# Substitutions in a minibinder against a DUF302 domain-containing protein

A tryptophan, with a broad aromatic face and a ring NH able to donate a hydrogen bond, sits in a loop of the target, a DUF302 domain-containing protein. The binder is a helical miniprotein of 83 residues.

Target sequence: MTPSIDETLRAGLDRRQLGVAAAAVLIVASHPAAAQEVGLVTHPSAHPVRVTLDRFAAAVREANWVVFTEIDHAAAAEAVGMTLRPRIVVFFGNPRAGTGAMASNPTLALDLPMRVLVWQDDAGQTQVTRSTGEDIATRVFARHGIAMPPEARQATDAFLDTLVRKAAG

Starting binder sequence: MTNEELIEEVVEAGKGIYPVEMQLVLHGYVKQNPDADLEEVEEFFEEAKERLEEAEPPEAMMKVLDGFAEMYAEQTVERAARQ

Predicted starting complex, target first:
Amino acid sequence: MTPSIDETLRAGLDRRQLGVAAAAVLIVASHPAAAQEVGLVTHPSAHPVRVTLDRFAAAVREANWVVFTEIDHAAAAEAVGMTLRPRIVVFFGNPRAGTGAMASNPTLALDLPMRVLVWQDDAGQTQVTRSTGEDIATRVFARHGIAMPPEARQATDAFLDTLVRKAAG
Amino acid sequence: MTNEELIEEVVEAGKGIYPVEMQLVLHGYVKQNPDADLEEVEEFFEEAKERLEEAEPPEAMMKVLDGFAEMYAEQTVERAARQ
Repeated sequence: MTPSIDETLRAGLDRRQLGVAAAAVLIVASHPAAAQEVGLVTHPSAHPVRVTLDRFAAAVREANWVVFTEIDHAAAAEAVGMTLRPRIVVFFGNPRAGTGAMASNPTLALDLPMRVLVWQDDAGQTQVTRSTGEDIATRVFARHGIAMPPEARQATDAFLDTLVRKAAG
Repeated sequence: MTNEELIEEVVEAGKGIYPVEMQLVLHGYVKQNPDADLEEVEEFFEEAKERLEEAEPPEAMMKVLDGFAEMYAEQTVERAARQ
């Protein structure tokens, strides 16, 4: 019996533990639609965090874009005597595309470049989280007076999905 | 930037697969041409579409440029109506 793939599979974070109990796991109704409503998409990676980051950087560079920096929150936590599982934000973009816009709209520099999160969950599984194209259009660009048509939102979503899938393997 | 230079940048963005680049360039056009009427806007986009099509871009990027053209044409009409 194959359960529906639709978004009614919204049982929180532990869908695979339910799979261990086989039929019992997939009987529990889920509520995952909230992730899309908050403008984020999370994909599991087949690789450890550092390998996932390196693969992401390679995919970015293949697109002739730049990786600017990483912010390693776990390293920052360690520096103040605290422990945090890996949470690394990768900042990436294309200065050729962004420079003119930031010259015309200086406040846009607050929200560029783009970023992706690579992190480890409590089970030790590597996860990659990105914004949706809709979130970028409505939360990032709109506050600077910059509109994005539906086609561009969809294409942005697909591009980010491609980069993330290359990283996650 | 001149309109020619902007169109060159639109073509470069459209040959790739990242529509945010195209959006940023087109936003620059709008900021540089706040008084453009509908005919001027349509001429700019027709030239940009012709040049991009000649570069044989991904089909999705032609659709993205069409979406921007429609959006900015609508904004131009709305701006004129408020005057």

Nothing here is measured experimentally: structures and binding effects alike are computational predictions. Each trial modifies the reference, meaning the best design so far, and is compared with it.

## Trial 1: Y to L at position 18, Q to Y at position 23

Binder Y18 lies in a loop and Q23 in helix 2. Their contacts are unknown, because the starting design cannot be placed reliably on the target. Owing to these substitutions, the predicted complex weakens. The variant's placement is also uncertain, so contacts offer no explanation, and the start remains the reference.

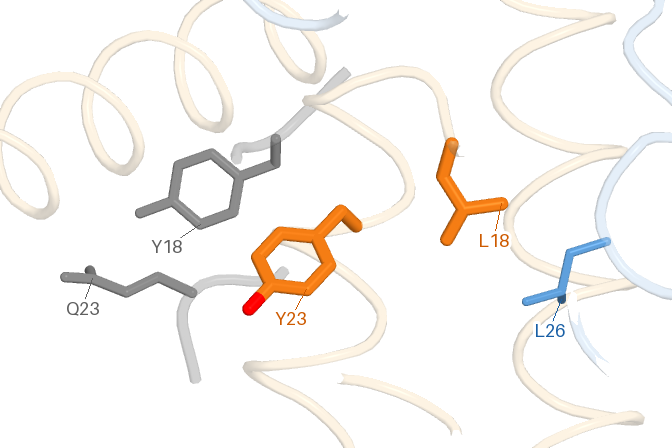
Y to L at position 18 and Q to Y at position 23, with the old binder overlaid on the new pose and target L26 drawn (old side chains gray, new ones orange, target residues blue). In every panel, a dashed line is a polar contact in that particular model; the text counts only contacts that most of the models share.

## Trial 2: E to Q at position 21

Binder E21, in helix 2, likewise has no assignable partner. There is reason to expect that replacing its acid with an amide makes binding neither much stronger nor much weaker. The pose stays unresolved, suggesting that removing this charge is not enough to settle it. E21 stays.

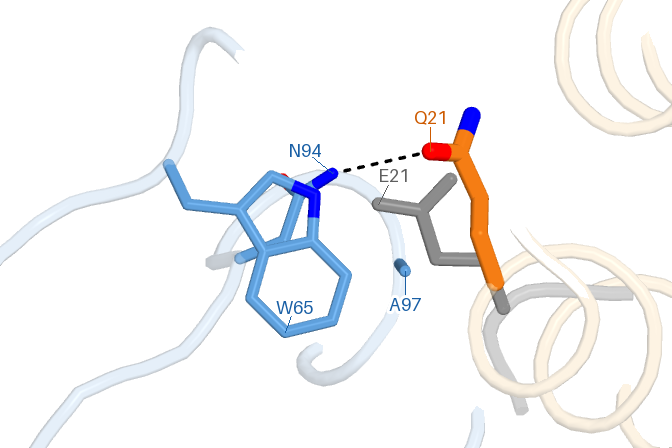
E to Q at position 21, with target W65, N94 and A97.

## Trial 3: Y to D at position 18

Binder Y18, its contacts still unknown, gives way to a short acidic residue. In this variant, predicted recognition of the target is far better. A defined pose appears, with D18 hydrogen bonding to target W65 and N94 and resting against W65. A compact carboxylate probably suits these loop donors better than a bulky ring does. The variant becomes the reference.

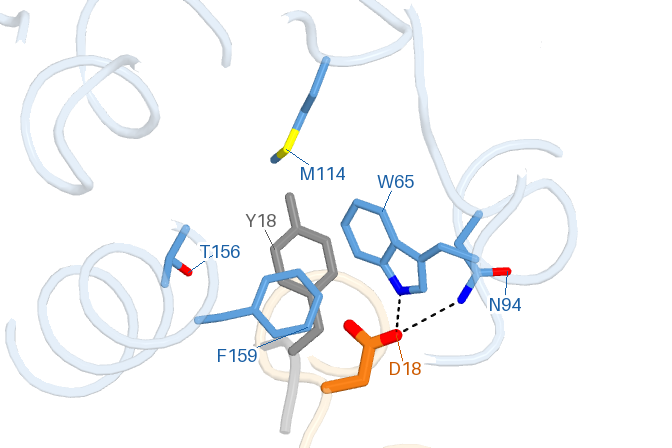
Y to D at position 18, with target W65, N94, M114, T156 and F159.

## Trial 4: Q to V at position 75

Binder Q75, in helix 4, only grazes target A147. The takeaway for valine is that predicted binding deteriorates. V75 makes no lasting contact with the target. So faint a lost contact explains little, though valine's lower helix propensity may contribute. Q75 is retained.

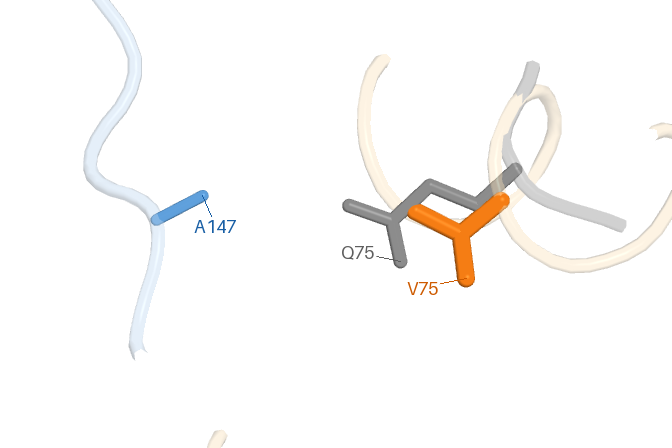
Q to V at position 75, with target A147.

## Trial 5: K to R at position 31

Binder K31, in helix 2, lies against target S104. With arginine in its place, the binder is expected to bind about as before. R31 hydrogen bonds to the backbone of S104, apparently an even trade between long, positively charged side chains. The reference is unchanged.

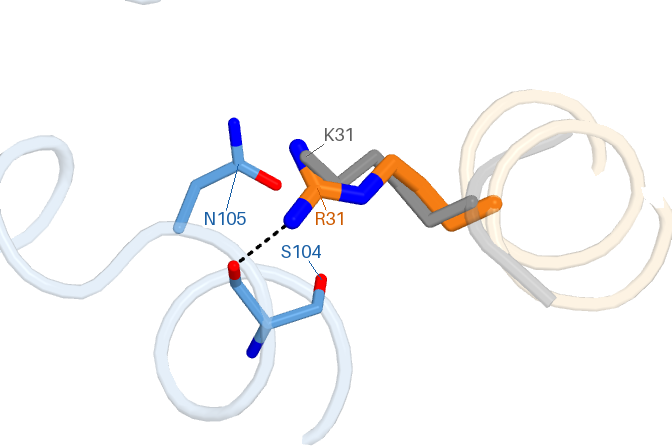
K to R at position 31, with target S104 and N105.

## Trial 6: D to Y at position 18, Q to R at position 23

Binder D18 hydrogen bonds to target W65 and N94, while Q23 meets target I146 and M148 and bonds to the A147 backbone. Owing to this pair, the modelled complex weakens greatly and loses its defined pose. Restoring tyrosine could account for that, given trial 3, but the effect of R23 is not isolated. Neither is kept.

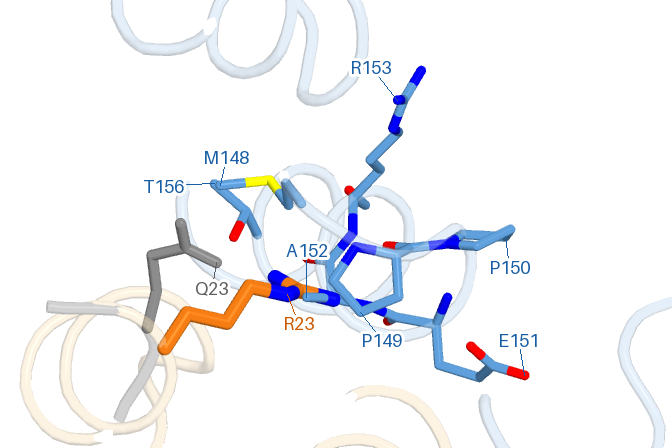
Q to R at position 23, with the variant overlaid on the earlier pose near target M148, P149, E151, A152 and T156.

## Trial 7: K to S at position 31

Binder K31, in contact with target S104, now becomes small and neutral. There is reason to expect that this makes binding stronger. S31 only brushes target S104 and N105, so contacts do not explain the gain. Since lysine and arginine fare alike, shedding a long, charged side chain may be what helps. S31 joins D18 in the reference.

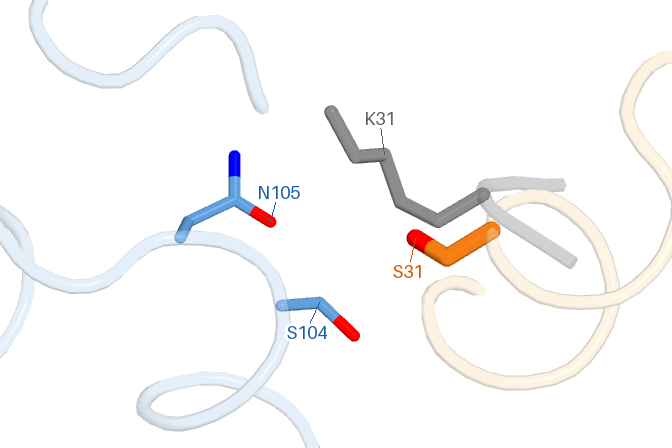
K to S at position 31, with target S104 and N105.

## Trial 8: I to N at position 17

Binder I17, in the loop, makes only glancing contact with target F159. In the asparagine variant, computed recognition of the target is better. N17 touches F159 just as lightly, leaving the cause unclear, although asparagine may accommodate the loop's shape more easily. N17 is carried forward.

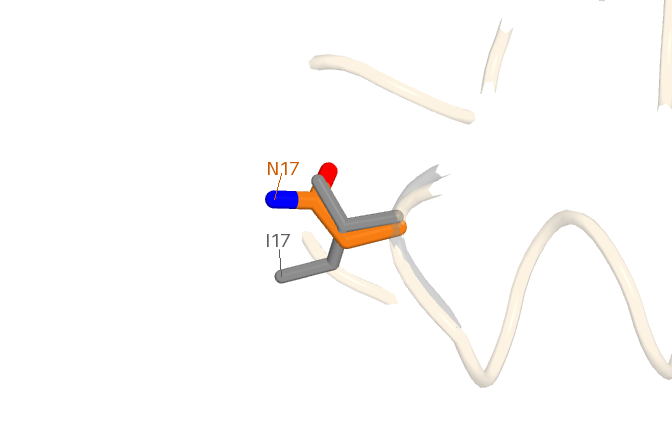
I to N at position 17, with no target residue near enough to be drawn.

## Trial 9: N to F at position 17, E to T at position 21

Binder N17 skims target F159, and binder E21 rests on target A97. The takeaway for this pair is that predicted binding improves. F17 lies across A155, A158 and F159, a nonpolar stretch of target helix. T21 keeps the A97 contact and adds a hydrogen bond to target N94. Either the aromatic packing or the new bond could be responsible, and both substitutions enter the reference.

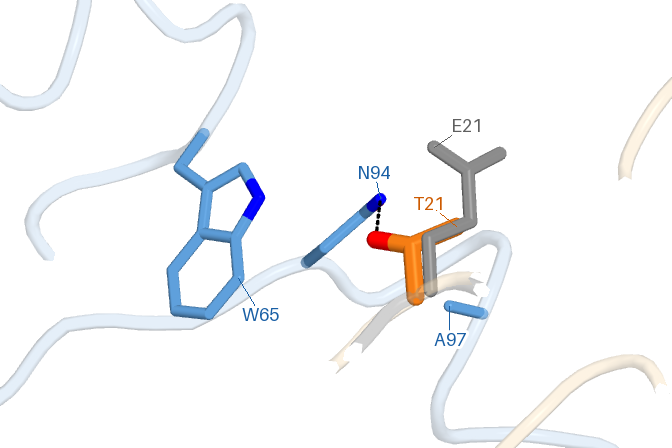
E to T at position 21, with target W65, N94 and A97.

## Trial 10: D to L at position 18

In the current reference, binder D18 sits against target W65 and hydrogen bonds to it. Once leucine replaces it, the binder is predicted to bind far more loosely. L18 touches target F159 instead, and binder V20 leaves target W65 and M114 for F141. Leucine's side chain cannot hydrogen bond, so the shift suggests that aspartate also holds its neighbours in register. D18 stays.

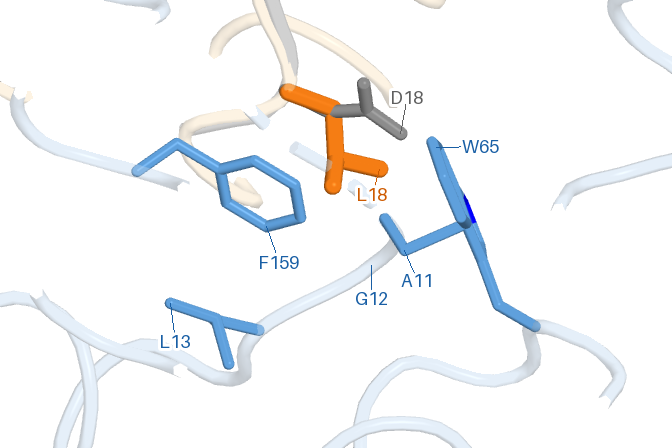
D to L at position 18, with the old binder overlaid on the new pose and target A11, G12, L13, W65 and F159 drawn.

## Trial 11: D to I at position 18, V to N at position 20

Binder D18 bonds to target W65, while V20, in helix 2, nestles among target W65, M114 and T156. Owing to these substitutions, the predicted complex weakens sharply, and no dependable pose remains. The pair removes a hydrogen bond acceptor and puts an amide in largely nonpolar surroundings. Both could hurt, but their shares cannot be separated. The reference stands.

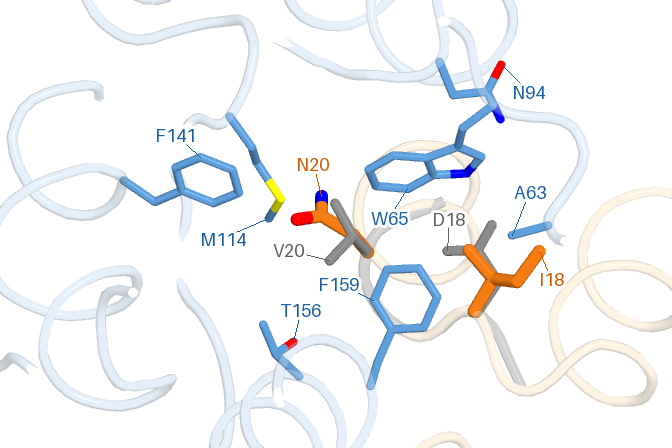
D to I at position 18 and V to N at position 20, with target residues including W65, N94, M114 and T156.

## Trial 12: V to A at position 20

Binder V20, touching target W65, M114 and T156, is trimmed to a methyl side chain. There is reason to expect that this makes binding much weaker. A20 reaches only W65. Elsewhere, binder F17 loses target A155 and binder L24 gains target A101. Alanine is probably too small to fill the space, and V20 is retained.

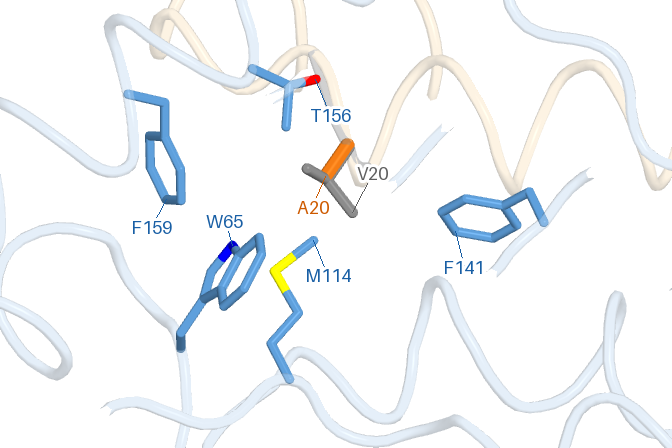
V to A at position 20, with target W65, M114, F141, T156 and F159.

## Trial 13: L to V at position 24

Binder L24, in helix 2, leans on target A97 and F141. In the valine variant, modelled recognition of the target is poorer. V24 keeps those partners and adds target A101, so lost contacts are not the explanation. A shorter, beta-branched residue may fit less snugly or suit the helix less well. L24 stays.

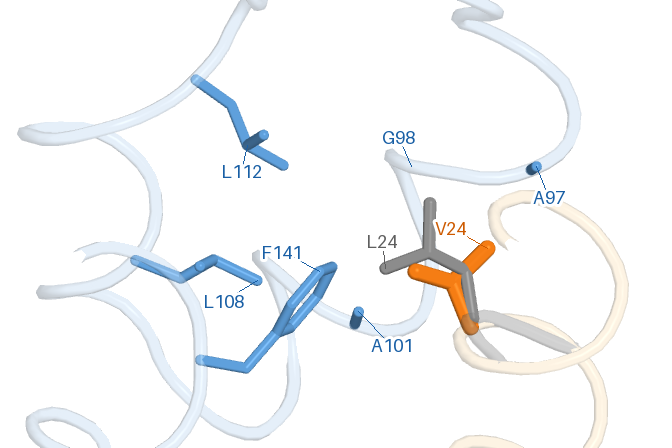
L to V at position 24, with target residues including A97, A101 and F141.

## Trial 14: T to Y at position 21

Binder T21 hydrogen bonds to target N94 and touches A97. The takeaway for tyrosine is that predicted binding deteriorates severely. Y21 contacts target R96 and A97 but lacks the N94 bond. Binder Q23 trades target F141 for I146, while binder V20 and L24 gain target F141 and A101, respectively. The large ring may be nudging helix 2 out of position. T21 is retained.

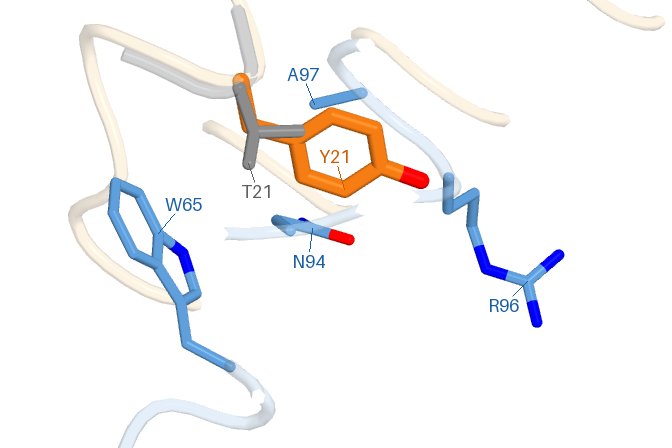
T to Y at position 21, with target W65, N94, R96 and A97.

## Trial 15: D to P at position 18, M to H at position 71

Binder D18 bonds to target W65, and binder M71, in helix 4, covers target A147 and P149. With both substitutions in place, the binder is expected to bind far more loosely, and its placement becomes uncertain. Losing aspartate is a plausible cause, though proline's rigidity or histidine's polarity could add to it. Neither is kept.

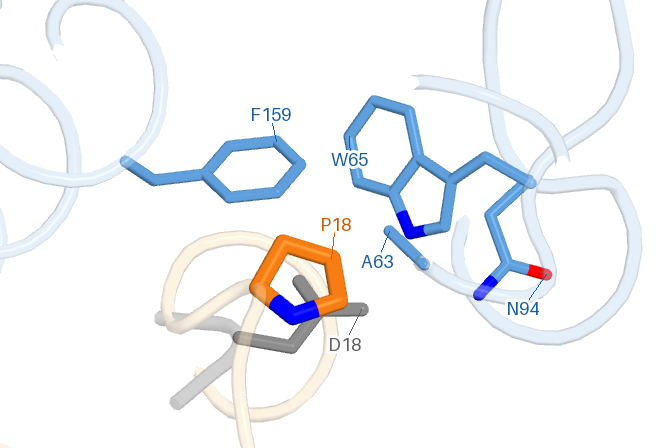
D to P at position 18, with target A63, W65, N94 and F159.

## The final design

The best design overall comes from trial 9. It carries I to F at position 17, Y to D at position 18, E to T at position 21 and K to S at position 31. It ranks far above the start, and its interface is confidently predicted.

Final binder sequence: MTNEELIEEVVEAGKGFDPVTMQLVLHGYVSQNPDADLEEVEEFFEEAKERLEEAEPPEAMMKVLDGFAEMYAEQTVERAARQ

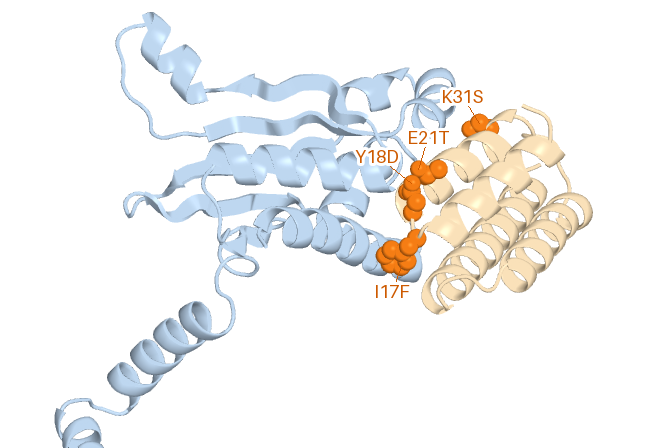
The whole final complex, with the target pale blue, the binder pale orange and the side chains that differ from the start as orange spheres.

## What this target wants from a binder

The predictions favor an interface centred on the binder's loop and helix 2, around target W65 and N94. The clearest preferences are aspartate at position 18 to hydrogen bond with W65, and valine at position 20 to fill the space by target W65, M114 and T156. A small hydroxyl residue suits position 21 beside target N94, leucine suits position 24 against target A97 and F141, and serine is preferred to a long cation at position 31. Phenylalanine at position 17 covers a nonpolar patch, although its benefit is seen only together with T21.

Binder E9, P19, Q23 and H27 extend the modelled interface, as do the nonpolar V64, F68 and M71 of helix 4, but none is tested alone.

The predictions disfavor nonpolar or aromatic residues at position 18, a smaller side chain at 20, a bulky ring at 21, and valine at helical positions 24 and 75.